# Fitting a nanobody to the loops and strands of a cupin

A surface that mixes acidic side chains, nonpolar patches and exposed backbone poses an awkward chemical problem. A binder has to cover the greasy parts while replacing the hydrogen bonds that nearby polar groups would otherwise make with water. Here that surface belonged to a cupin domain-containing protein from Pseudomonas, and the binder was a 123-residue nanobody.

The target sequence, possibly one domain of the protein: MSSLDISTFANKLPAAWESRVISRVGSAAIKILRMDGQALPEEVHGYTEVLLVLDGVLHLESEGRALAIGAGELFEARPGVPHRVLPGSQGTLLIIDQD

The starting nanobody: QVQLVESGGGLVQAGGSLRLSCAASGFTFSTYRSGWYRQAPGKEREFVAAIYPSSDSTYYADSVKGRFTISRDNAKNTVYLQMNSLKPEDTAVYYCAVNRSLMGSVESKYSYWGQGTQVTVSS

Here is the predicted structure of the unmutated complex.
Amino acid sequence: MSSLDISTFANKLPAAWESRVISRVGSAAIKILRMDGQALPEEVHGYTEVLLVLDGVLHLESEGRALAIGAGELFEARPGVPHRVLPGSQGTLLIIDQD
Amino acid sequence: QVQLVESGGGLVQAGGSLRLSCAASGFTFSTYRSGWYRQAPGKEREFVAAIYPSSDSTYYADSVKGRFTISRDNAKNTVYLQMNSLKPEDTAVYYCAVNRSLMGSVESKYSYWGQGTQVTVSS
Repeated sequence: MSSLDISTFANKLPAAWESRVISRVGSAAIKILRMDGQALPEEVHGYTEVLLVLDGVLHLESEGRALAIGAGELFEARPGVPHRVLPGSQGTLLIIDQD
Repeated sequence: QVQLVESGGGLVQAGGSLRLSCAASGFTFSTYRSGWYRQAPGKEREFVAAIYPSSDSTYYADSVKGRFTISRDNAKNTVYLQMNSLKPEDTAVYYCAVNRSLMGSVESKYSYWGQGTQVTVSS
């Protein structure tokens, strides 16, 4: 696939918060998911995870701070940094990590 | 060590019902996104249903909406798929899966799969 309508792709995903790989660059995967307002439990990873908001807003708690990450903005979860999706996150999220 | 064991499959007549179970060890379903997937011979594995860890929100493939129900029993650490009004097209091996990364893909190294249980629906 050489081009992709991400909005259409995201709307056809079968479930919120389950990502799909749309491309790989070396060891990094580029993934798309749909946010639906649900809060998620805290996670921490041993790898870097980039969370880029394509539309809507990601509400995230990390290191004791509540963050609102809007369209065109990203959050970088460095290894060992806990993060949690807060209620009210909605829209389309692009994820880059070593899936 | 994470293990998932499906059970409850079998042969059933069209219009019948089956209940699949997925028992887990090495983790707790209440903190992980869980789902059911199926694969018919010669076809790609496809999504059937999912249940979220915190809200118990559920999602279904269009082909099973209204007929299948996913649920979770935290006390038994088990996820279920109640399958009603079964059709021959539902014939497949059914797999339970979880993602330890709550936003991970089904193909992630953090995805764990059971070995599957066969469901055969005869006409």

A script chose the mutations, making each mutant from the best design so far, called the parent sequence. All structures and binding effects described here were computed, not measured.

## 1. Positions 55 and 108

The first mutant combined S to T at position 55 with S to Y at position 108, and it came out behind in the prediction. In the parent sequence, S55 in the CDR2 loop hydrogen-bonded to target Q38, while S108 in CDR3 rested against target D99. The mutant could not be placed reliably, leaving the cause unclear. Neither mutation was kept.

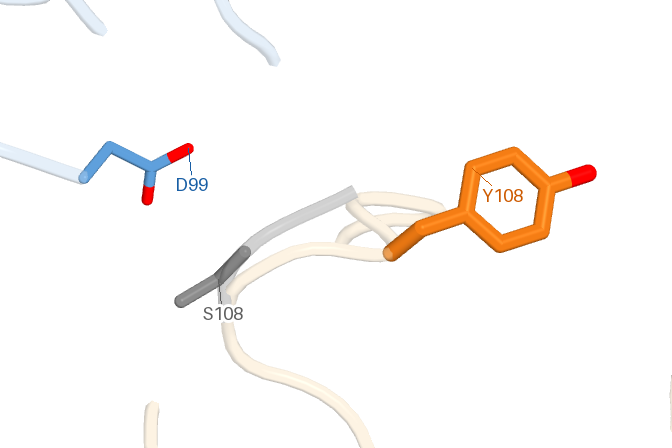
S to Y at position 108 near target D99, overlaid on the parent's pose, with the old side chain gray, the new one orange and the target blue. Here and below, any dashes link polar atoms that lie close in one sampled model; the text goes by what most predictions agree on, which may be fewer bonds.

## 2. Position 106

With V to I at position 106, predicted binding was stronger. V106 had packed against target E18, whereas the larger isoleucine only grazed E18 and S19. Nearby, binder M103 gained contact with target V85. The benefit may have come from CDR3 settling differently, since the isoleucine's own contacts did not explain it. This mutant became the parent sequence.

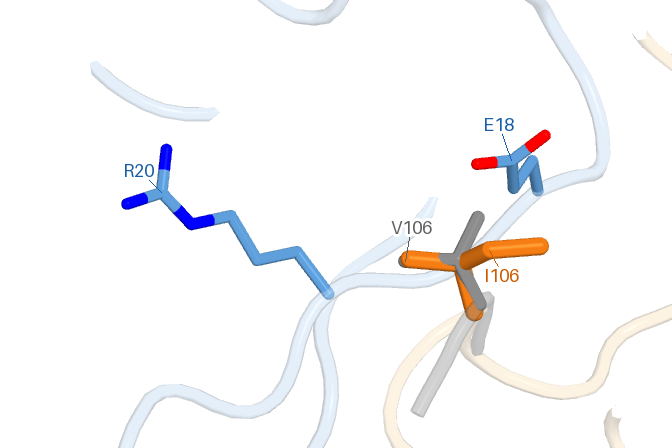
V to I at position 106, with target E18 and R20.

## 3. Positions 102 and 103

Pairing L to A at position 102 with M to T at position 103 gave a predicted gain. A102 gave up leucine's packing against target L40, P41 and E43 and touched W17 instead, keeping its backbone hydrogen bond to E43.

M103 had filled a broad nonpolar patch. The shorter threonine still met target L33 and I95, and added hydrogen bonds to E49 and, through its backbone, K31. Binder G104 also gained a backbone bond to target S19, although binder R33 lost its salt bridge to target E18. Better polar pairing may have outweighed the lost contacts. Both mutations were carried forward.

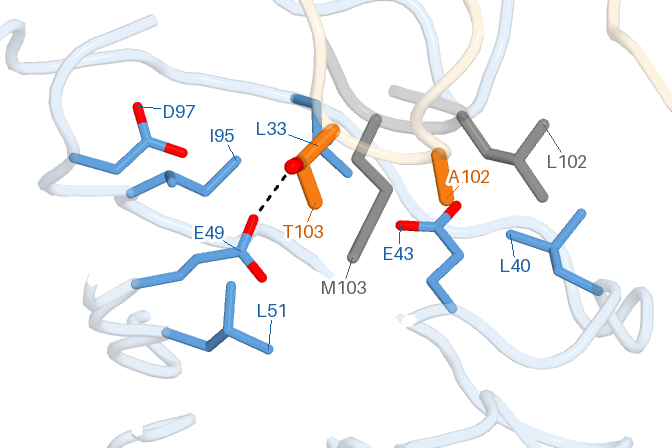
L to A at position 102 and M to T at position 103, with target residues including L33, E43, E49 and I95.

## 4. Positions 54 and 111

A mutant with S to L at position 54 and S to T at position 111 came out ahead in the prediction. S54 had made no lasting contact, but leucine reached target A39, L40 and P41, a nonpolar stretch well suited to a hydrocarbon side chain. Position 111 had no steady partner before or after. Leucine was therefore the likelier contributor, though it was not tested alone. Both mutations joined the parent sequence.

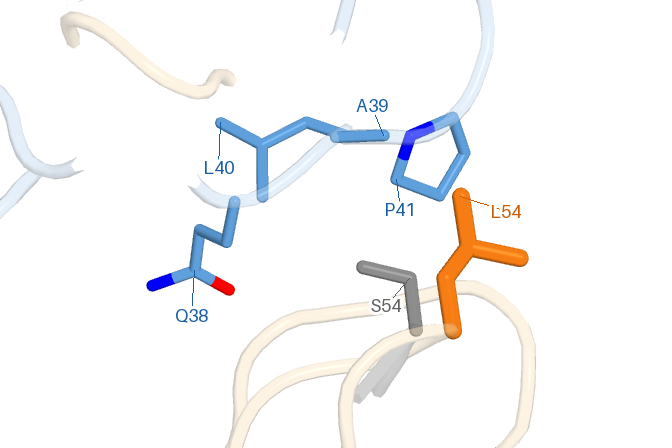
S to L at position 54, beside target Q38, A39, L40 and P41.

## 5. Positions 52, 59 and 109

Combining Y to F at position 52, Y to F at position 59 and K to R at position 109 made predicted binding much weaker. Both rings still packed against the target, but position 52 lost its hydrogen bond to the backbone of target A16, and position 59 lost its bond to D36. Binder R109 and S108 gained bonds to the backbone of target D99. The missing tyrosine hydroxyls were the most plausible cause of the loss, and the mutant was dropped.

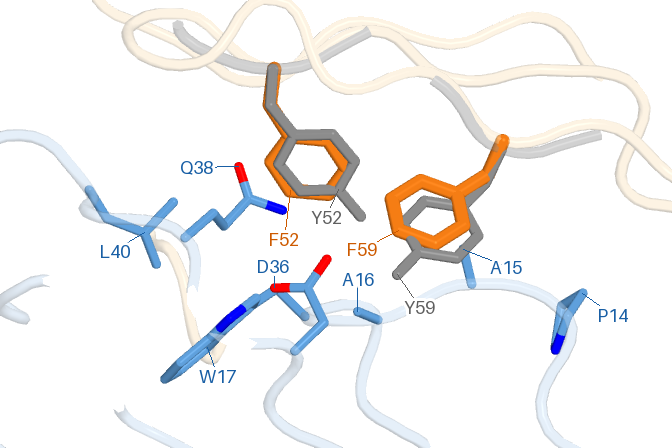
Y to F at positions 52 and 59, with target residues including A16, W17, D36 and Q38.

## 6. Positions 34, 100 and 102

The mutant carrying S to T at position 34, R to L at position 100 and A to R at position 102 was expected to be a stronger binder. Position 34 still made no steady contact, and position 100 still only brushed target E43.

R102, however, lay along target L40, P41 and E43 and added hydrogen bonds to the backbone of P41 and E42. Arginine probably suited this loop because its hydrocarbon stem can pack while its charged tip donates bonds to carbonyl oxygens. All three mutations were kept, with their separate contributions unresolved.

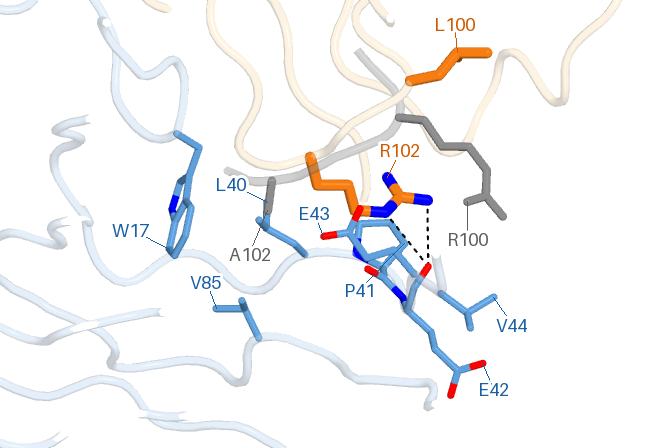
A to R at position 102 and R to L at position 100, with target residues including L40, P41, E42 and E43.

## 7. Positions 56 and 110

Together, D to G at position 56 and Y to M at position 110 produced a large predicted loss. Y110 had packed against target Y47 and D99, and methionine held neither. Position 56 had no steady contact in either form. The nanobody shifted, gaining CDR1 contacts with target P41 and E43 while binder R33 and Y37 lost contacts with E18. The ring may have braced that pose in a way flexible methionine could not. The parent sequence stayed.

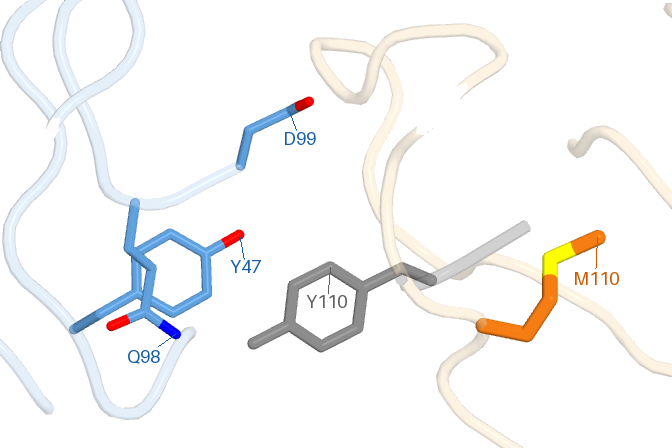
Y to M at position 110, with target Y47, Q98 and D99.

## 8. Positions 52 and 102

With Y to Q at position 52 and R to E at position 102, the mutant fell far behind in the prediction and was discarded. No dependable pose emerged. In the parent, Y52 had bonded to the backbone of target A16, and R102 to that of P41 and E42. Glutamate cannot donate arginine's hydrogen bonds and might have been repelled by target E42 and E43, but losing the tyrosine could also explain the result.

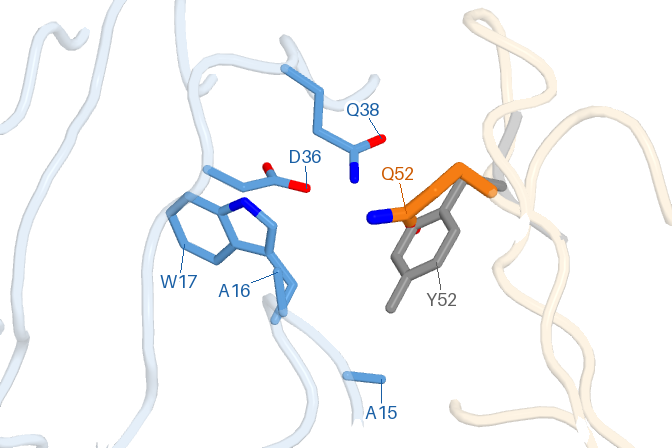
Y to Q at position 52, overlaid on the parent's pose near target A16, W17 and Q38.

## 9. Position 109

On its own, K to P at position 109 made predicted binding much weaker. The lysine had only skimmed target Q98 and D99, so its contacts explained little. Proline restricts the backbone and lacks an amide hydrogen, which may have distorted CDR3 next to binder Y110. The mutant had no reliable pose to confirm this, and it was not kept.

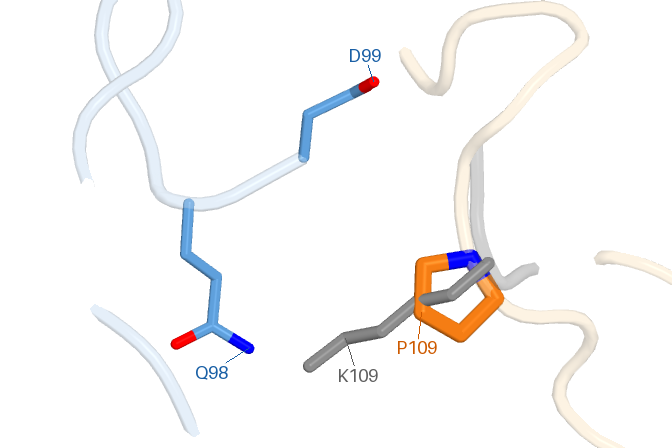
K to P at position 109, with target Q98 and D99.

## 10. Positions 59 and 102

Changing Y to I at position 59 and R to V at position 102 brought a predicted loss. I59 touched target A15 but lost the packing against A16 and the hydrogen bond to D36. V102 packed against target W17, L40 and E43 and kept its backbone bond to E43, but could not replace arginine's bonds to P41 and E42. Nonpolar contact alone seemed a poor substitute, and the parent sequence was retained.

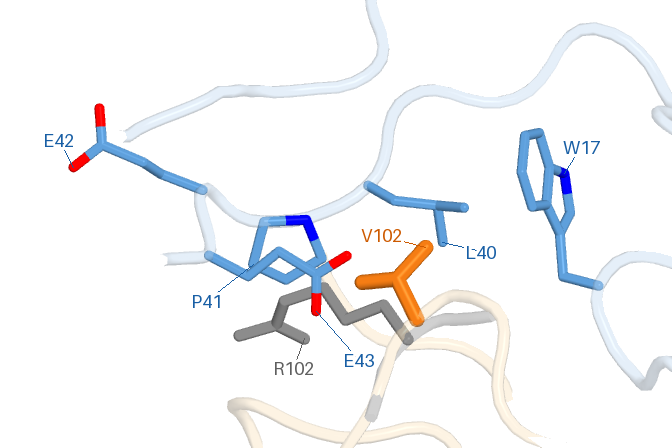
R to V at position 102, with target W17 and L40 through E43.

## 11. Positions 54 and 105

A mutant with L to I at position 54 and S to V at position 105 was expected to be a far weaker binder. L54 had covered target A39 through P41, while S105 had bonded to target S19 and D99. Valine removed a hydroxyl that bonded to D99, and both new side chains branch close to the backbone, where they might crowd a loop. Without a trustworthy pose, neither could be singled out. Both were dropped.

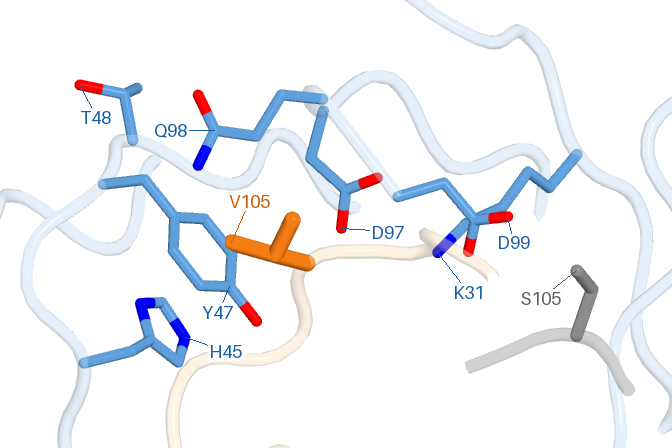
S to V at position 105, overlaid on the parent's pose near target K31, Y47, D97 and D99.

## 12. Position 52

The single mutation Y to D at position 52 came out far behind in the prediction. Tyrosine had packed against target A16 and Q38 and bonded to the A16 backbone. Aspartate made no steady contact, and the nanobody adopted a different pose. A short carboxylate offers neither a ring nor a donor for a backbone carbonyl, which probably explained the loss. Y52 stayed.

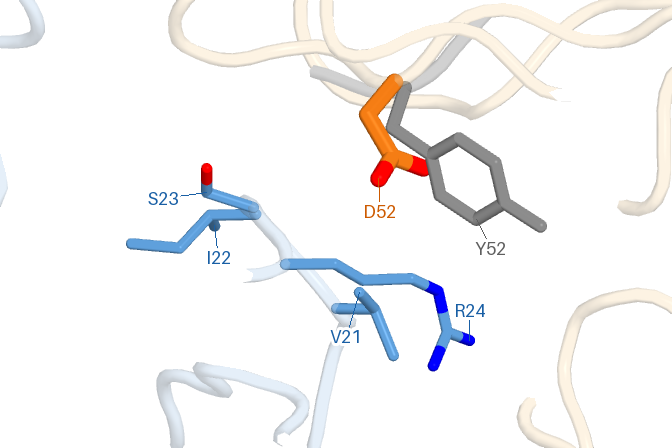
Y to D at position 52, with the parent overlaid on the mutant's pose near target V21, I22, S23 and R24.

## 13. Positions 52 and 57

Introducing Y to W at position 52 with S to A at position 57 caused a large predicted loss. S57 had only grazed target Q38, whereas Y52 had fitted against A16 and Q38. Tryptophan is bulkier and places its hydrogen-bond donor differently, so being aromatic may not have been enough. The mutant's placement was uncertain, and it was set aside.

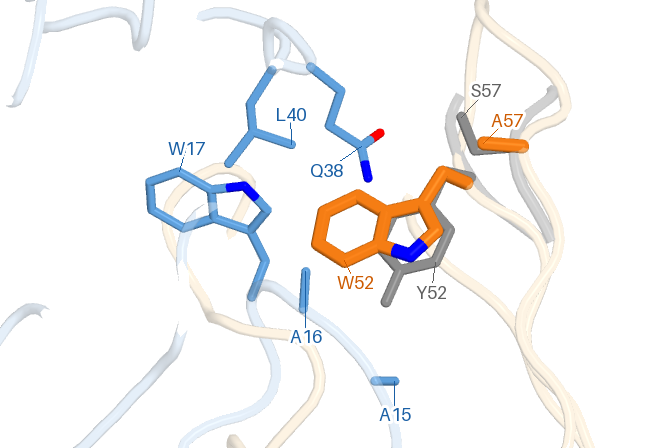
Y to W at position 52 and S to A at position 57, overlaid on the parent's pose near target A16, W17 and Q38.

## 14. Positions 59 and 101

After Y to D at position 59 and S to I at position 101, predicted binding was far weaker. Y59 had covered target A15 and A16 and bonded to D36, while S101 had lightly touched E43 and Y47. Aspartate would bring negative charge toward target D36, and isoleucine might crowd CDR3, but no convincing pose was available to test either idea. Neither mutation was adopted.

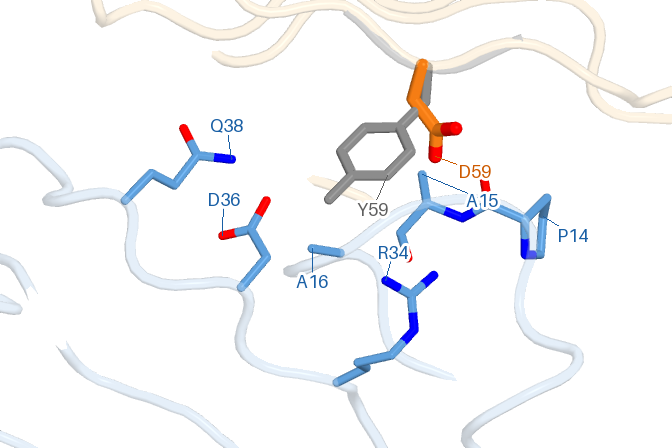
Y to D at position 59, overlaid on the parent's pose near target A15, A16, R34 and D36.

## 15. Position 56

Tried alone, D to G at position 56 left predicted binding essentially unchanged. Neither residue engaged the target steadily, although binder S55 gained packing against target Q38. This pointed to the replacement of Y110 as the likely cause of the large loss in mutant 7. The parent sequence kept D56.

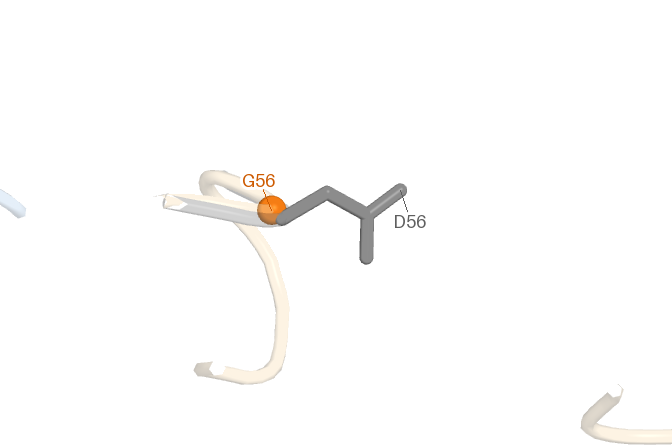
D to G at position 56, with no target residue near enough to draw.

## 16. Positions 52, 105 and 108

The combination of Y to G at position 52, S to G at position 105 and S to F at position 108 finished far behind in the prediction. It removed the ring that met target A16 and Q38, deleted a hydroxyl bonded to D99, and put a bulky ring where serine had touched D99. Any of these could have mattered, and the complex could not be modelled with confidence. The mutant was rejected.

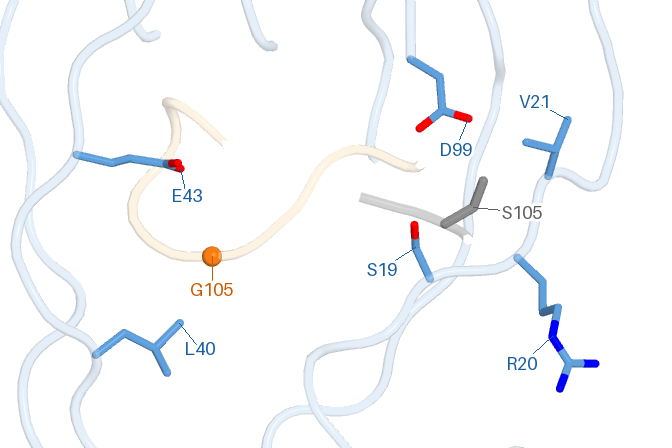
S to G at position 105, overlaid on the parent's pose with target residues including S19, R20 and D99.

## 17. Positions 54, 55 and 102

Making L to I at position 54, S to G at position 55 and R to G at position 102 led to a large predicted loss. The original residues had all gripped the target loop from Q38 to E43. The glycines removed side-chain hydrogen bonds and may have loosened both binder loops, though no reliable pose showed this. Isoleucine, also present in mutant 11, remained a suspect too. The parent sequence stood.

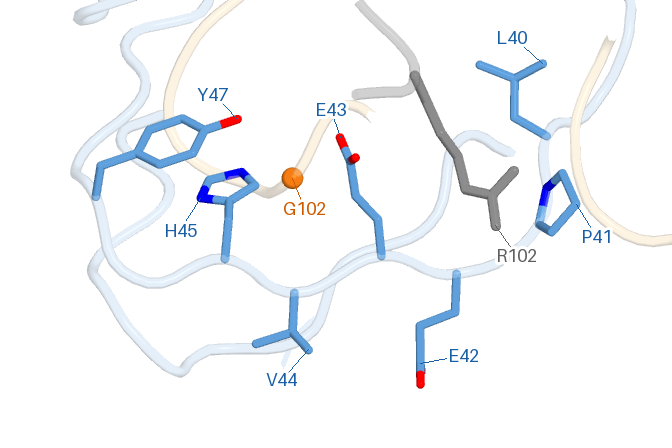
R to G at position 102, overlaid on the parent's pose near target L40, P41, E42 and E43.

## The final design

The best design overall was mutant 6: QVQLVESGGGLVQAGGSLRLSCAASGFTFSTYRTGWYRQAPGKEREFVAAIYPLSDSTYYADSVKGRFTISRDNAKNTVYLQMNSLKPEDTAVYYCAVNLSRTGSIESKYTYWGQGTQVTVSS

It differed from the start by T34, L54, L100, R102, T103, I106 and T111. It was expected to be a much stronger binder than the starting nanobody, and its interface was modelled with confidence.

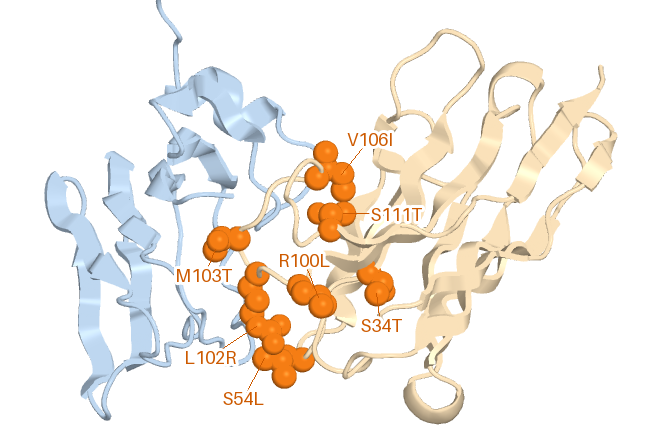
The whole final complex, with the target pale blue, the binder pale orange and side chains that differ from the start as orange spheres.

## What this target wants from a binder

The predictions favored side chains that pack and hydrogen-bond at once. Binder Y52 and Y59 did both around target A15, A16, D36 and Q38. Every mutant replacing either fell behind, although only aspartate at position 52 was tested alone. Along the target's Q38 to E43 loop, the preferred design offered nonpolar L54, a small hydroxyl at S55 and a long hydrogen-bond donor at R102.

Elsewhere, binder T103 matched the mixed patch of target L33, I95 and E49. Binder G104 and S105 bonded through their backbones to target S19, while S105, S108 and the ring of Y110 gathered around target D99. Binder R33 and Y37 held target E18, and F47 covered P14 and A15, though these three positions were never varied.

The predictions argued against losing the tyrosine hydroxyls or the ring at position 110, and against proline at 109. They also disfavored an acidic residue at 52 and, less certainly because other mutations came with them, acids at 59 or 102 and bulky rings at 108. The favored binder covered this target's nonpolar patches while supplying donors to its carboxylates and backbone carbonyls.